# Fitting an antibody Fv to a charged face of SRP19

Charged and polar side chains are costly to bury. A binder that strips them of water must offer partners in return, while also fitting the nonpolar groups between them. This site, on the signal recognition particle 19 kDa protein (SRP19) of Candidatus Verstraetearchaeota, posed that problem: lysines, acids and isoleucines were intermixed across its helices, strands and loops.

Target sequence: MNRDEIIIWPVYFDVSKSRKEGRRIPKSFAIKSPSIDDIFNACIKLGLEAIIEHDKAFPRTPWEKSGRIIIKKTAKKKSEIILEISEILNKLHRK

Starting antibody Fv: VH: EVQLVESGGGLVQPGGSLRLSCAASGYTFTDHPINWVRQAPGKGLEWVGWILTYFGQPTYAADFKRRFTFSLDTSKSTAYLQMNSLRAEDTAVYYCAKIRQSPSRDPEYGGVWGQGTLVTVSS VL: DIQLTQSPSSLSASVGDRVTITCSASQDVRAGVNWYQQKPGKAPKVLIYFADYLQSGVPSRFSGSGSGTDFTLTISSLQPEDFATYYCQQLHSLPYTFGQGTKVEIK

The two are predicted to dock like this:
Amino acid sequence: MNRDEIIIWPVYFDVSKSRKEGRRIPKSFAIKSPSIDDIFNACIKLGLEAIIEHDKAFPRTPWEKSGRIIIKKTAKKKSEIILEISEILNKLHRK
Amino acid sequence: EVQLVESGGGLVQPGGSLRLSCAASGYTFTDHPINWVRQAPGKGLEWVGWILTYFGQPTYAADFKRRFTFSLDTSKSTAYLQMNSLRAEDTAVYYCAKIRQSPSRDPEYGGVWGQGTLVTVSS
Amino acid sequence: DIQLTQSPSSLSASVGDRVTITCSASQDVRAGVNWYQQKPGKAPKVLIYFADYLQSGVPSRFSGSGSGTDFTLTISSLQPEDFATYYCQQLHSLPYTFGQGTKVEIK
């Protein structure tokens, strides 16, 4: 089931988190309190179908149910998709 | 050429049911959601909902959640709108649409609407 | 749900006029707004997406602006083929609601 799917966690984009805590982009590209809905919209803007799973917690913080996004695996690397999402998030967040 | 063609509209009694079809061509059907939008005579546009064509997951506007069901036949590149317990206020032209949301210039991400199919709910 | 209110609901204008239509959202929608033109008996046609991107094939007299809650569609010099009803739609938060429409008529 998960072979064709990629999981995107809000912590990947969170300026308040260290890389050890789960951030996956440079702090200068990260945003404050990334919204699961904004991440969903970024995926849609990138042409990626996405499903929100609201009741999921990032493994390193099982007490925080941030939710997560499930997207279809593409030819692009996950790291590249994460950077593209971060670029859209910055546009959406500032506007 | 990217096209969406609705069919299945017609006259139906209150309390009745009707299934609309939306046949897609000219693009990869499972890459883009199908939106359903309706317009009552002389009124504005109303978003009914959408269905993710890869995941098969629908989302409905609240007023339609109990009576309307979206489904897919991906082998036919077709989306369906099943309408149950129809009321006079459901009389409208029903559109399916691929809504432009991506900034990409790729023509596949362009928006396209079908011509619409009229549903009349009348005794 | 996010409510979109268009202003005015209708207007009369002459060929060559500058026409401005506004769309106000009840909540912040970032730049997630599309503008559509609809002529009688026809499906809507997208003019502007993501607040200010011009759809390919749409004349440059159409432009969009705004972010957050307040958005504007401008027709710089109205042409005979521009008499239609115009709708905004927000695409930030499900459900993707529409404005009530603005009818542009010949004076």

All structures and effects on binding described here came from prediction rather than laboratory measurement. Numbering is sequential along each chain; binder residues carry VH or VL, and unlabelled residues belong to the target. Each trial was built on and compared with the reference, the best design up to that point, initially the starting Fv.

## Trial 1: VL Y96K

VL Tyr96, in CDR-L3, only grazed Phe40 and Asn41. The Y96K variant was predicted to bind far worse, and no reliable pose emerged. Such slight contacts did not explain the loss, though the ring may have supported neighbouring loops in a way lysine could not.

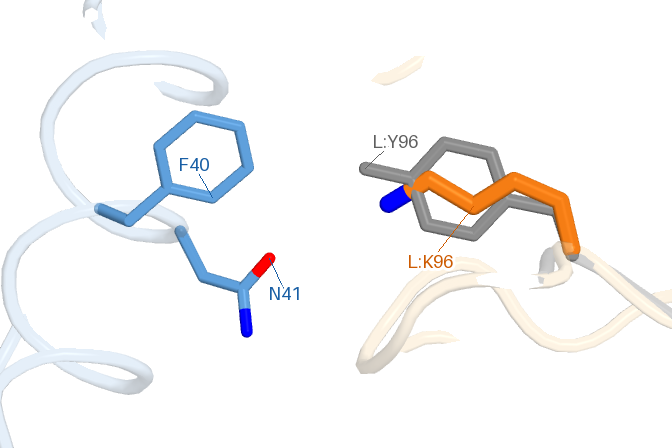
VL Y96K on the reference pose near Phe40 and Asn41, with the old side chain gray, the new one orange and target residues blue. Each close-up shows one of several predicted models, with close polar atoms joined by dashes; some don't hold up in repeat predictions, and the text doesn't count them.

## Trial 2: VH T53H + VL R30E

VH Thr53, in CDR-H2, hydrogen-bonded to Glu49 through both backbone and side chain. VL Arg30, in CDR-L1, formed a salt bridge with Asp38 and lay against Leu92. Given both replacements, the variant was expected to fall far short of the reference, and its placement was uncertain. Glutamate facing Asp38 would turn attraction into repulsion, although the bulkier histidine could also have contributed.

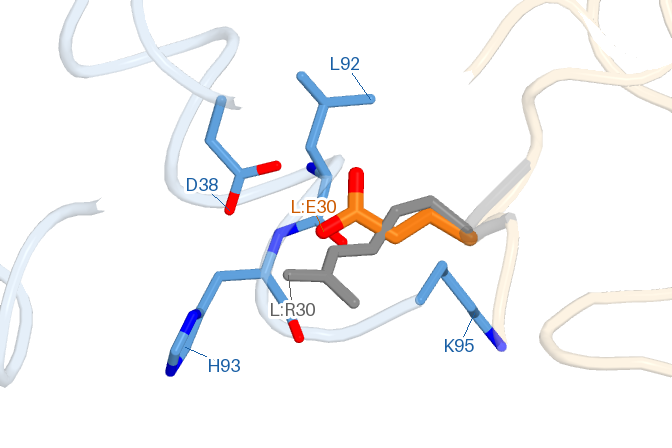
VL R30E on the reference pose, with Asp38, Leu92, His93 and Lys95.

## Trial 3: VH Y54F + VH F55Y

Both CDR-H2 residues made backbone hydrogen bonds to Glu49. VH Tyr54 also rested on Lys72, while VH Phe55 covered Glu49, Ala50, Ile51, Ile70 and Ile71. With the rings exchanged, modelled binding dropped sharply, leaving no dependable pose. A hydroxyl among the isoleucines might have been costly to bury, but neither replacement was tested alone.

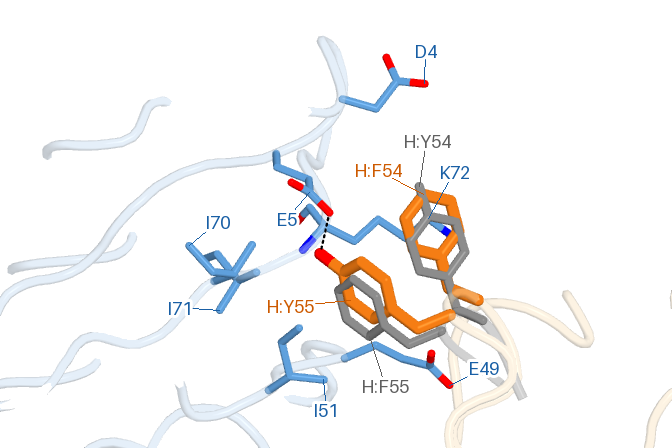
VH Y54F + VH F55Y beside Glu49, Ile51, Ile70, Ile71 and Lys72.

## Trial 4: VH Y54G + VH R105S

VH Tyr54 contacted Glu49 and Lys72, whereas VH Arg105, in CDR-H3, had no persistent partner on the target. According to the model, the pair greatly increased binding, and this variant became the reference.

VH Gly54 kept the backbone bond to Glu49, VH Phe55 gained contact with Lys72, and VH Ser105 stayed clear of the target. Glycine may have let the loop settle more closely, or losing arginine may have eased repulsion from a lysine-rich surface. The two contributions could not be separated.

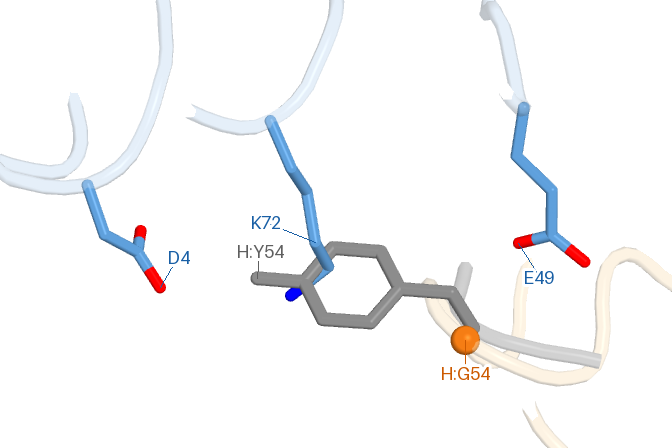
VH Y54G with Asp4, Glu49 and Lys72.

## Trial 5: VH P33R

VH Pro33, in CDR-H1, just brushed Glu49. Arginine here appeared in the model to impair binding severely.

It hydrogen-bonded to the backbones of Ile44 and Leu48, packed against Ile44 and made a backbone bond to Glu49. Neighbours gained some contacts too, but VH Trp50 lost Phe40, VH Phe55 lost Ile71 and VH Pro103 lost Lys45. The larger side chain probably bought its bonds by disturbing the surrounding fit.

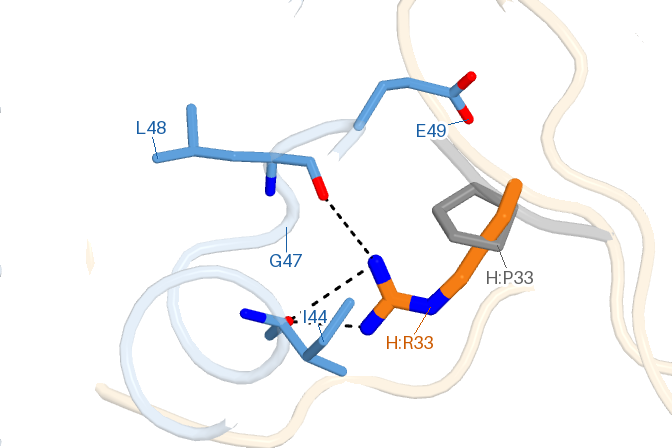
VH P33R, with the earlier binder laid onto the variant's pose, near Ile44, Gly47, Leu48 and Glu49.

## Trial 6: VH D31Q + VH P33H

In CDR-H1, VH Asp31 had no lasting target contact and VH Pro33 lightly touched Glu49. The predicted effect of replacing both was to weaken binding. VH Gln31 found no partner, while VH His33 packed against Glu49. These contacts offered no explanation, although the loop may have depended on proline's compact, rigid ring.

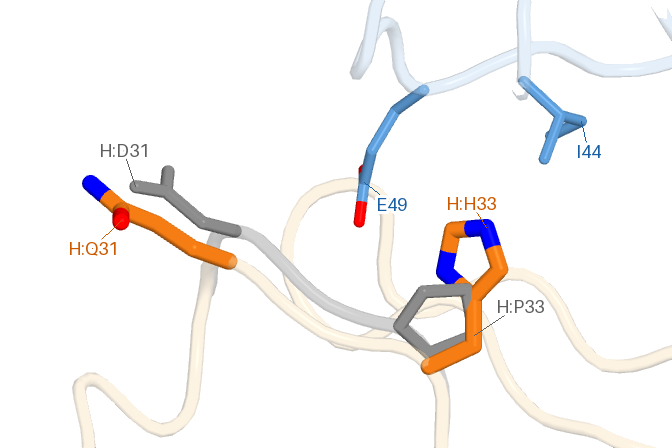
VH D31Q + VH P33H with Ile44 and Glu49.

## Trial 7: VH F55E + VL A31D

VH Phe55 bonded to Glu49 through its backbone and packed against Glu49, Ile51, Ile71 and Lys72; VL Ala31, in CDR-L1, touched Lys95. The double variant was predicted to bind far worse and could not be placed reliably. A carboxylate on nonpolar surface beside Glu49 was a plausible cause, though the aspartate's share remained unknown.

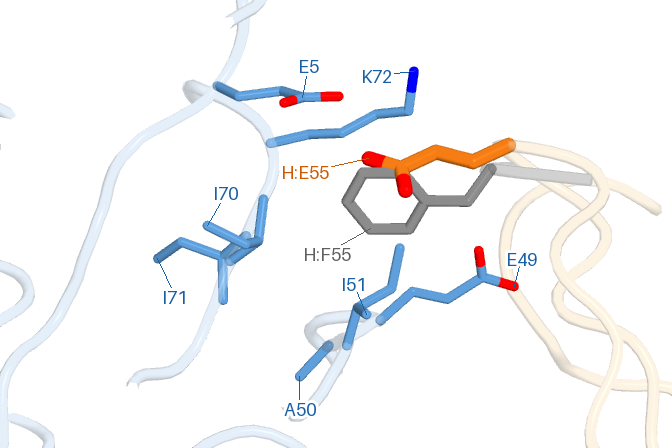
VH F55E on the reference pose, with Glu49, Ala50, Ile51, Ile70, Ile71 and Lys72.

## Trial 8: VH F55Y + VL Y96Q

VH Phe55 lay across the strand isoleucines, and VL Tyr96 skimmed Phe40. Given these replacements, the variant was expected to fall well below the reference, with no convincing pose. Both positions had figured in earlier losses, so an unwelcome hydroxyl, a missing supporting ring or both could have been responsible.

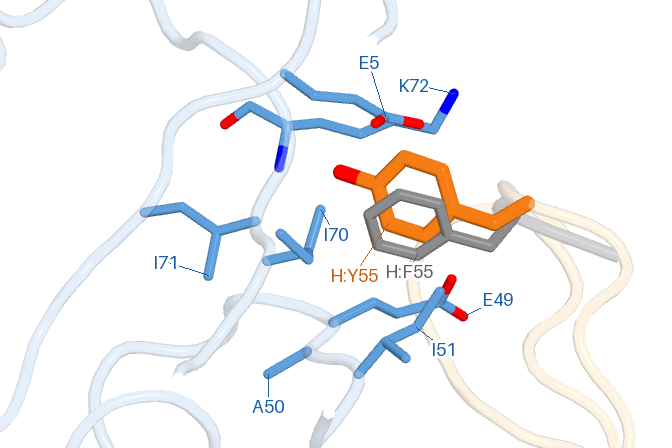
VH F55Y on the reference pose, with Glu49, Ala50, Ile51, Ile70, Ile71 and Lys72.

## Trial 9: VL H92M

VL His92, in CDR-L3, lay against Asp37 and hydrogen-bonded to Asn41. With methionine, modelled binding rose, and the variant became the reference, retaining VH Y54G + VH R105S.

VL Met92 made a backbone bond to Asn41 and packed against both Asn41 and the target's Leu92. Elsewhere, VH Pro33 settled against Glu49 and VH Phe55 against Ala50, while VH Trp50 lost Phe40 and VH Pro103 lost Lys45. A flexible, nonpolar side chain probably fitted between the helices better than the imidazole had.

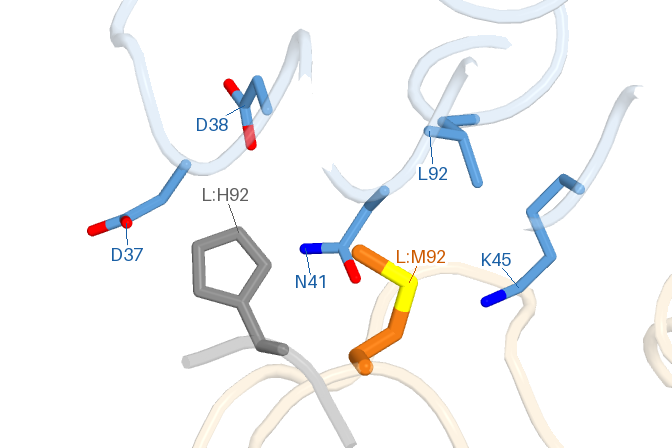
VL H92M among the target's Asp37, Asp38, Asn41, Lys45 and Leu92.

## Trial 10: VH Q101F

VH Gln101, in CDR-H3, hydrogen-bonded to Lys45 and packed along it. According to the model, phenylalanine greatly decreased binding. The ring contacted Ile44 instead, and VH Pro103 lost its contact with Ile88. The new packing apparently did not repay the loss of a polar partner for the lysine.

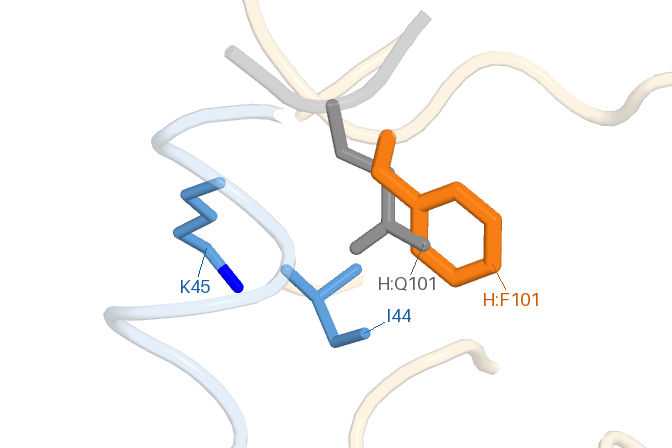
VH Q101F with Ile44 and Lys45.

## Trial 11: VL D52Y

VL Asp52, in CDR-L2, formed salt bridges with Arg94 and Lys95 at the target's C terminus. Tyrosine appeared in the prediction to impair binding severely, and the pose became uncertain. A bulky neutral ring presumably could not substitute for a carboxylate beside these positive charges.

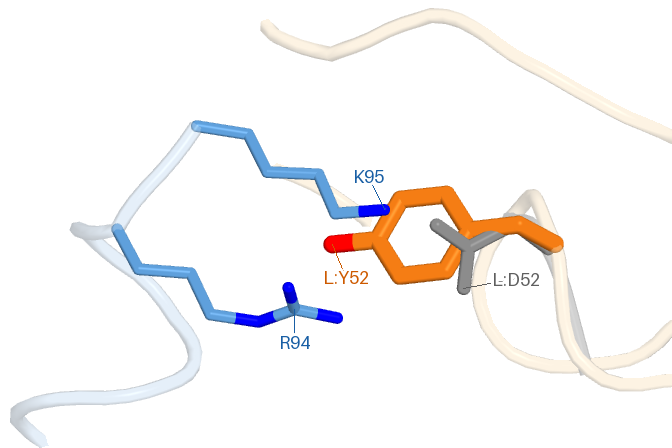
VL D52Y on the reference pose, with Arg94 and Lys95.

## Trial 12: VH T53S

VH Thr53 held Glu49 through backbone and side-chain hydrogen bonds. The computed effect of serine was to leave binding about as it was, and the reference kept threonine. Only the backbone bond remained, suggesting that it mattered more here than the side-chain bond or the methyl group.

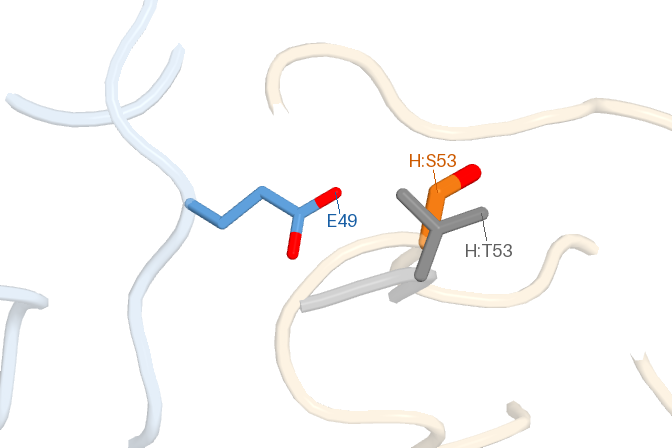
VH T53S beside Glu49.

## Trial 13: VL F50Q

VL Phe50, in CDR-L2, packed against Lys45, Lys91 and Leu92. The F50Q variant was predicted to bind far worse, with no settled pose. Lysine stems are nonpolar, and together with the leucine they probably made a better seat for a ring than for an amide.

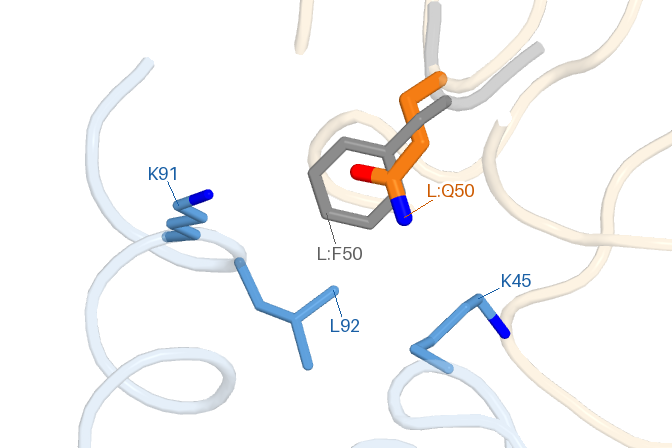
VL F50Q on the reference pose, with Lys45, Lys91 and Leu92.

## Trial 14: VH Q101P

VH Gln101 supplied both packing and a hydrogen bond to Lys45. Given proline, the variant was expected to fall far short of the reference, and no trustworthy pose was found. Like phenylalanine, proline offered the lysine no polar side chain, and it may also have distorted CDR-H3.

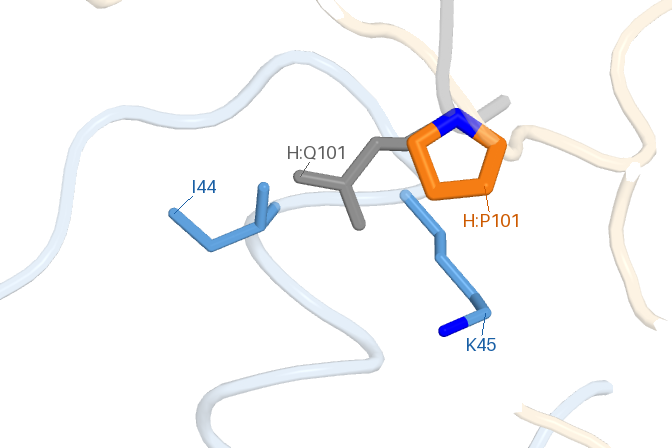
VH Q101P on the reference pose, with Ile44 and Lys45.

## Trial 15: VH S104R + VL G32D

Neither VH Ser104, in CDR-H3, nor VL Gly32, in CDR-L1, contacted the target consistently. With both replaced, modelled binding dropped.

VH Arg104 packed against Leu46 and formed a salt bridge with Glu84, but approached the like-charged Lys76. VL Asp32 paired with Lys45, hydrogen-bonded to Asn41 and touched Leu92. Despite further gains nearby, VH Gln101 lost its bond to Lys45, VH Pro33 left Glu49 and VH Phe55 left Ile70. Repulsion and displaced contacts may together have outweighed the new salt bridges.

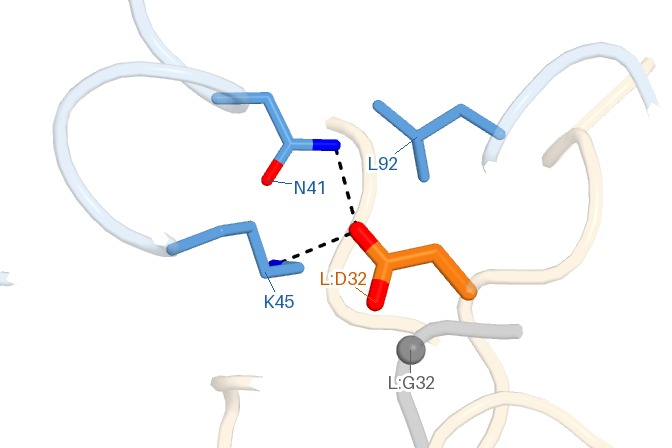
VL G32D with Asn41, Lys45 and Leu92.

## Trial 16: VL R30P

VL Arg30 formed a salt bridge with Asp38. According to the model, proline greatly decreased binding. It only grazed Leu92, while VH Gln101 shifted from Lys45 to Ile44 and VH Pro103 lost Ile88. As with glutamate earlier, Asp38 was denied its positive partner, which probably helped position the wider interface.

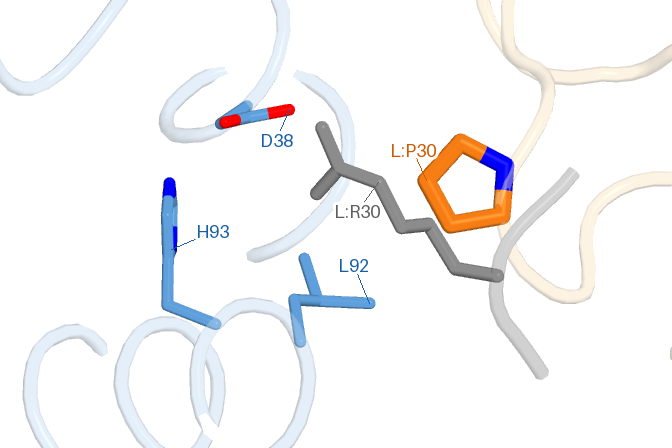
VL R30P on the target's helical face, with Asp38, Leu92 and His93.

## Trial 17: VL F50Y + VL M92Y

VL Phe50 lay against Lys45, Lys91 and Leu92, while VL Met92 engaged Asn41 and Leu92. The paired tyrosines appeared in the model to impair binding severely.

The Fv adopted a different pose, with VL Tyr50 against Ile51 and Ile52, and VL Tyr92 hydrogen-bonded to Glu5 and packed against Glu5 and Lys72. The original helical site may not have accommodated the added bulk and polarity, but neither replacement could be singled out.

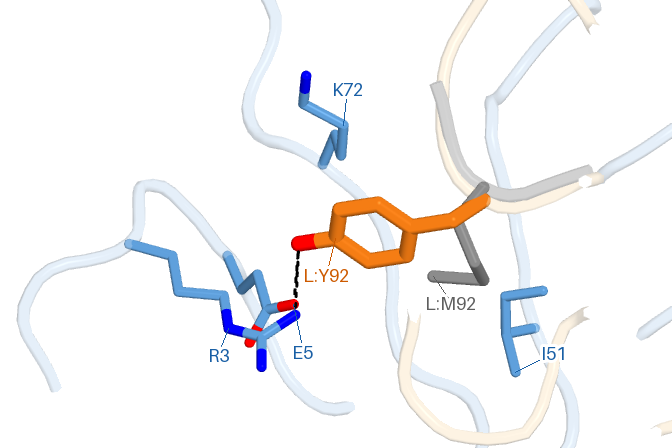
VL M92Y, with the earlier binder laid onto the variant's pose, near Arg3, Glu5, Ile51 and Lys72.

## The final design and what the target wanted

The best design came from trial 9 and carried VH Y54G + VH R105S + VL H92M. It was predicted to bind far better than the start, with moderate confidence in the modelled interface.

Final Fv: VH: EVQLVESGGGLVQPGGSLRLSCAASGYTFTDHPINWVRQAPGKGLEWVGWILTGFGQPTYAADFKRRFTFSLDTSKSTAYLQMNSLRAEDTAVYYCAKIRQSPSSDPEYGGVWGQGTLVTVSS VL: DIQLTQSPSSLSASVGDRVTITCSASQDVRAGVNWYQQKPGKAPKVLIYFADYLQSGVPSRFSGSGSGTDFTLTISSLQPEDFATYYCQQLMSLPYTFGQGTKVEIK

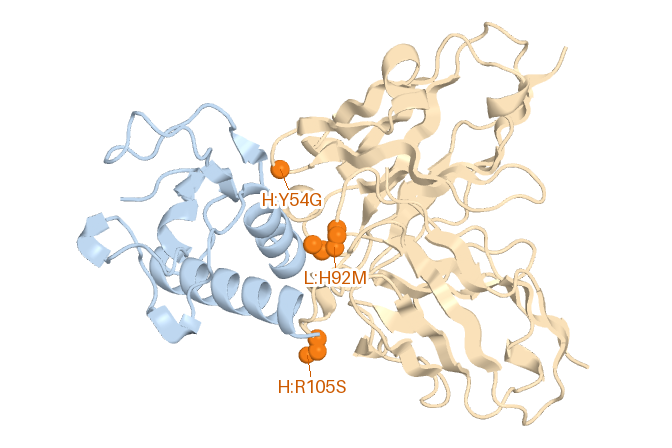
The final complex, with the target pale blue, the binder pale orange and side chains that differ from the start shown as orange spheres.

On the strand side, the predictions favored a CDR-H2 backbone hydrogen-bonded to Glu49, with VH Phe55 spread over the isoleucines and Lys72. Threonine or serine served at VH 53, and compact proline fared best at VH 33. VH Gly54 and VH Ser105 were supported only as a pair.

On the helical side, they favored a polar VH Gln101 for Lys45, an aromatic VL Phe50 against the lysine stems and Leu92, and a flexible, nonpolar VL Met92 between Asn41 and Leu92. Complementary charges flanked this packing: VL Arg30 for Asp38, and VL Asp52 for Arg94 and Lys95. VL Tyr96 was worth keeping despite its slight contact.

The predictions argued against removing those charge partners, putting polar groups on the nonpolar patches, and adding side chains whose new bonds came at the expense of the existing fit.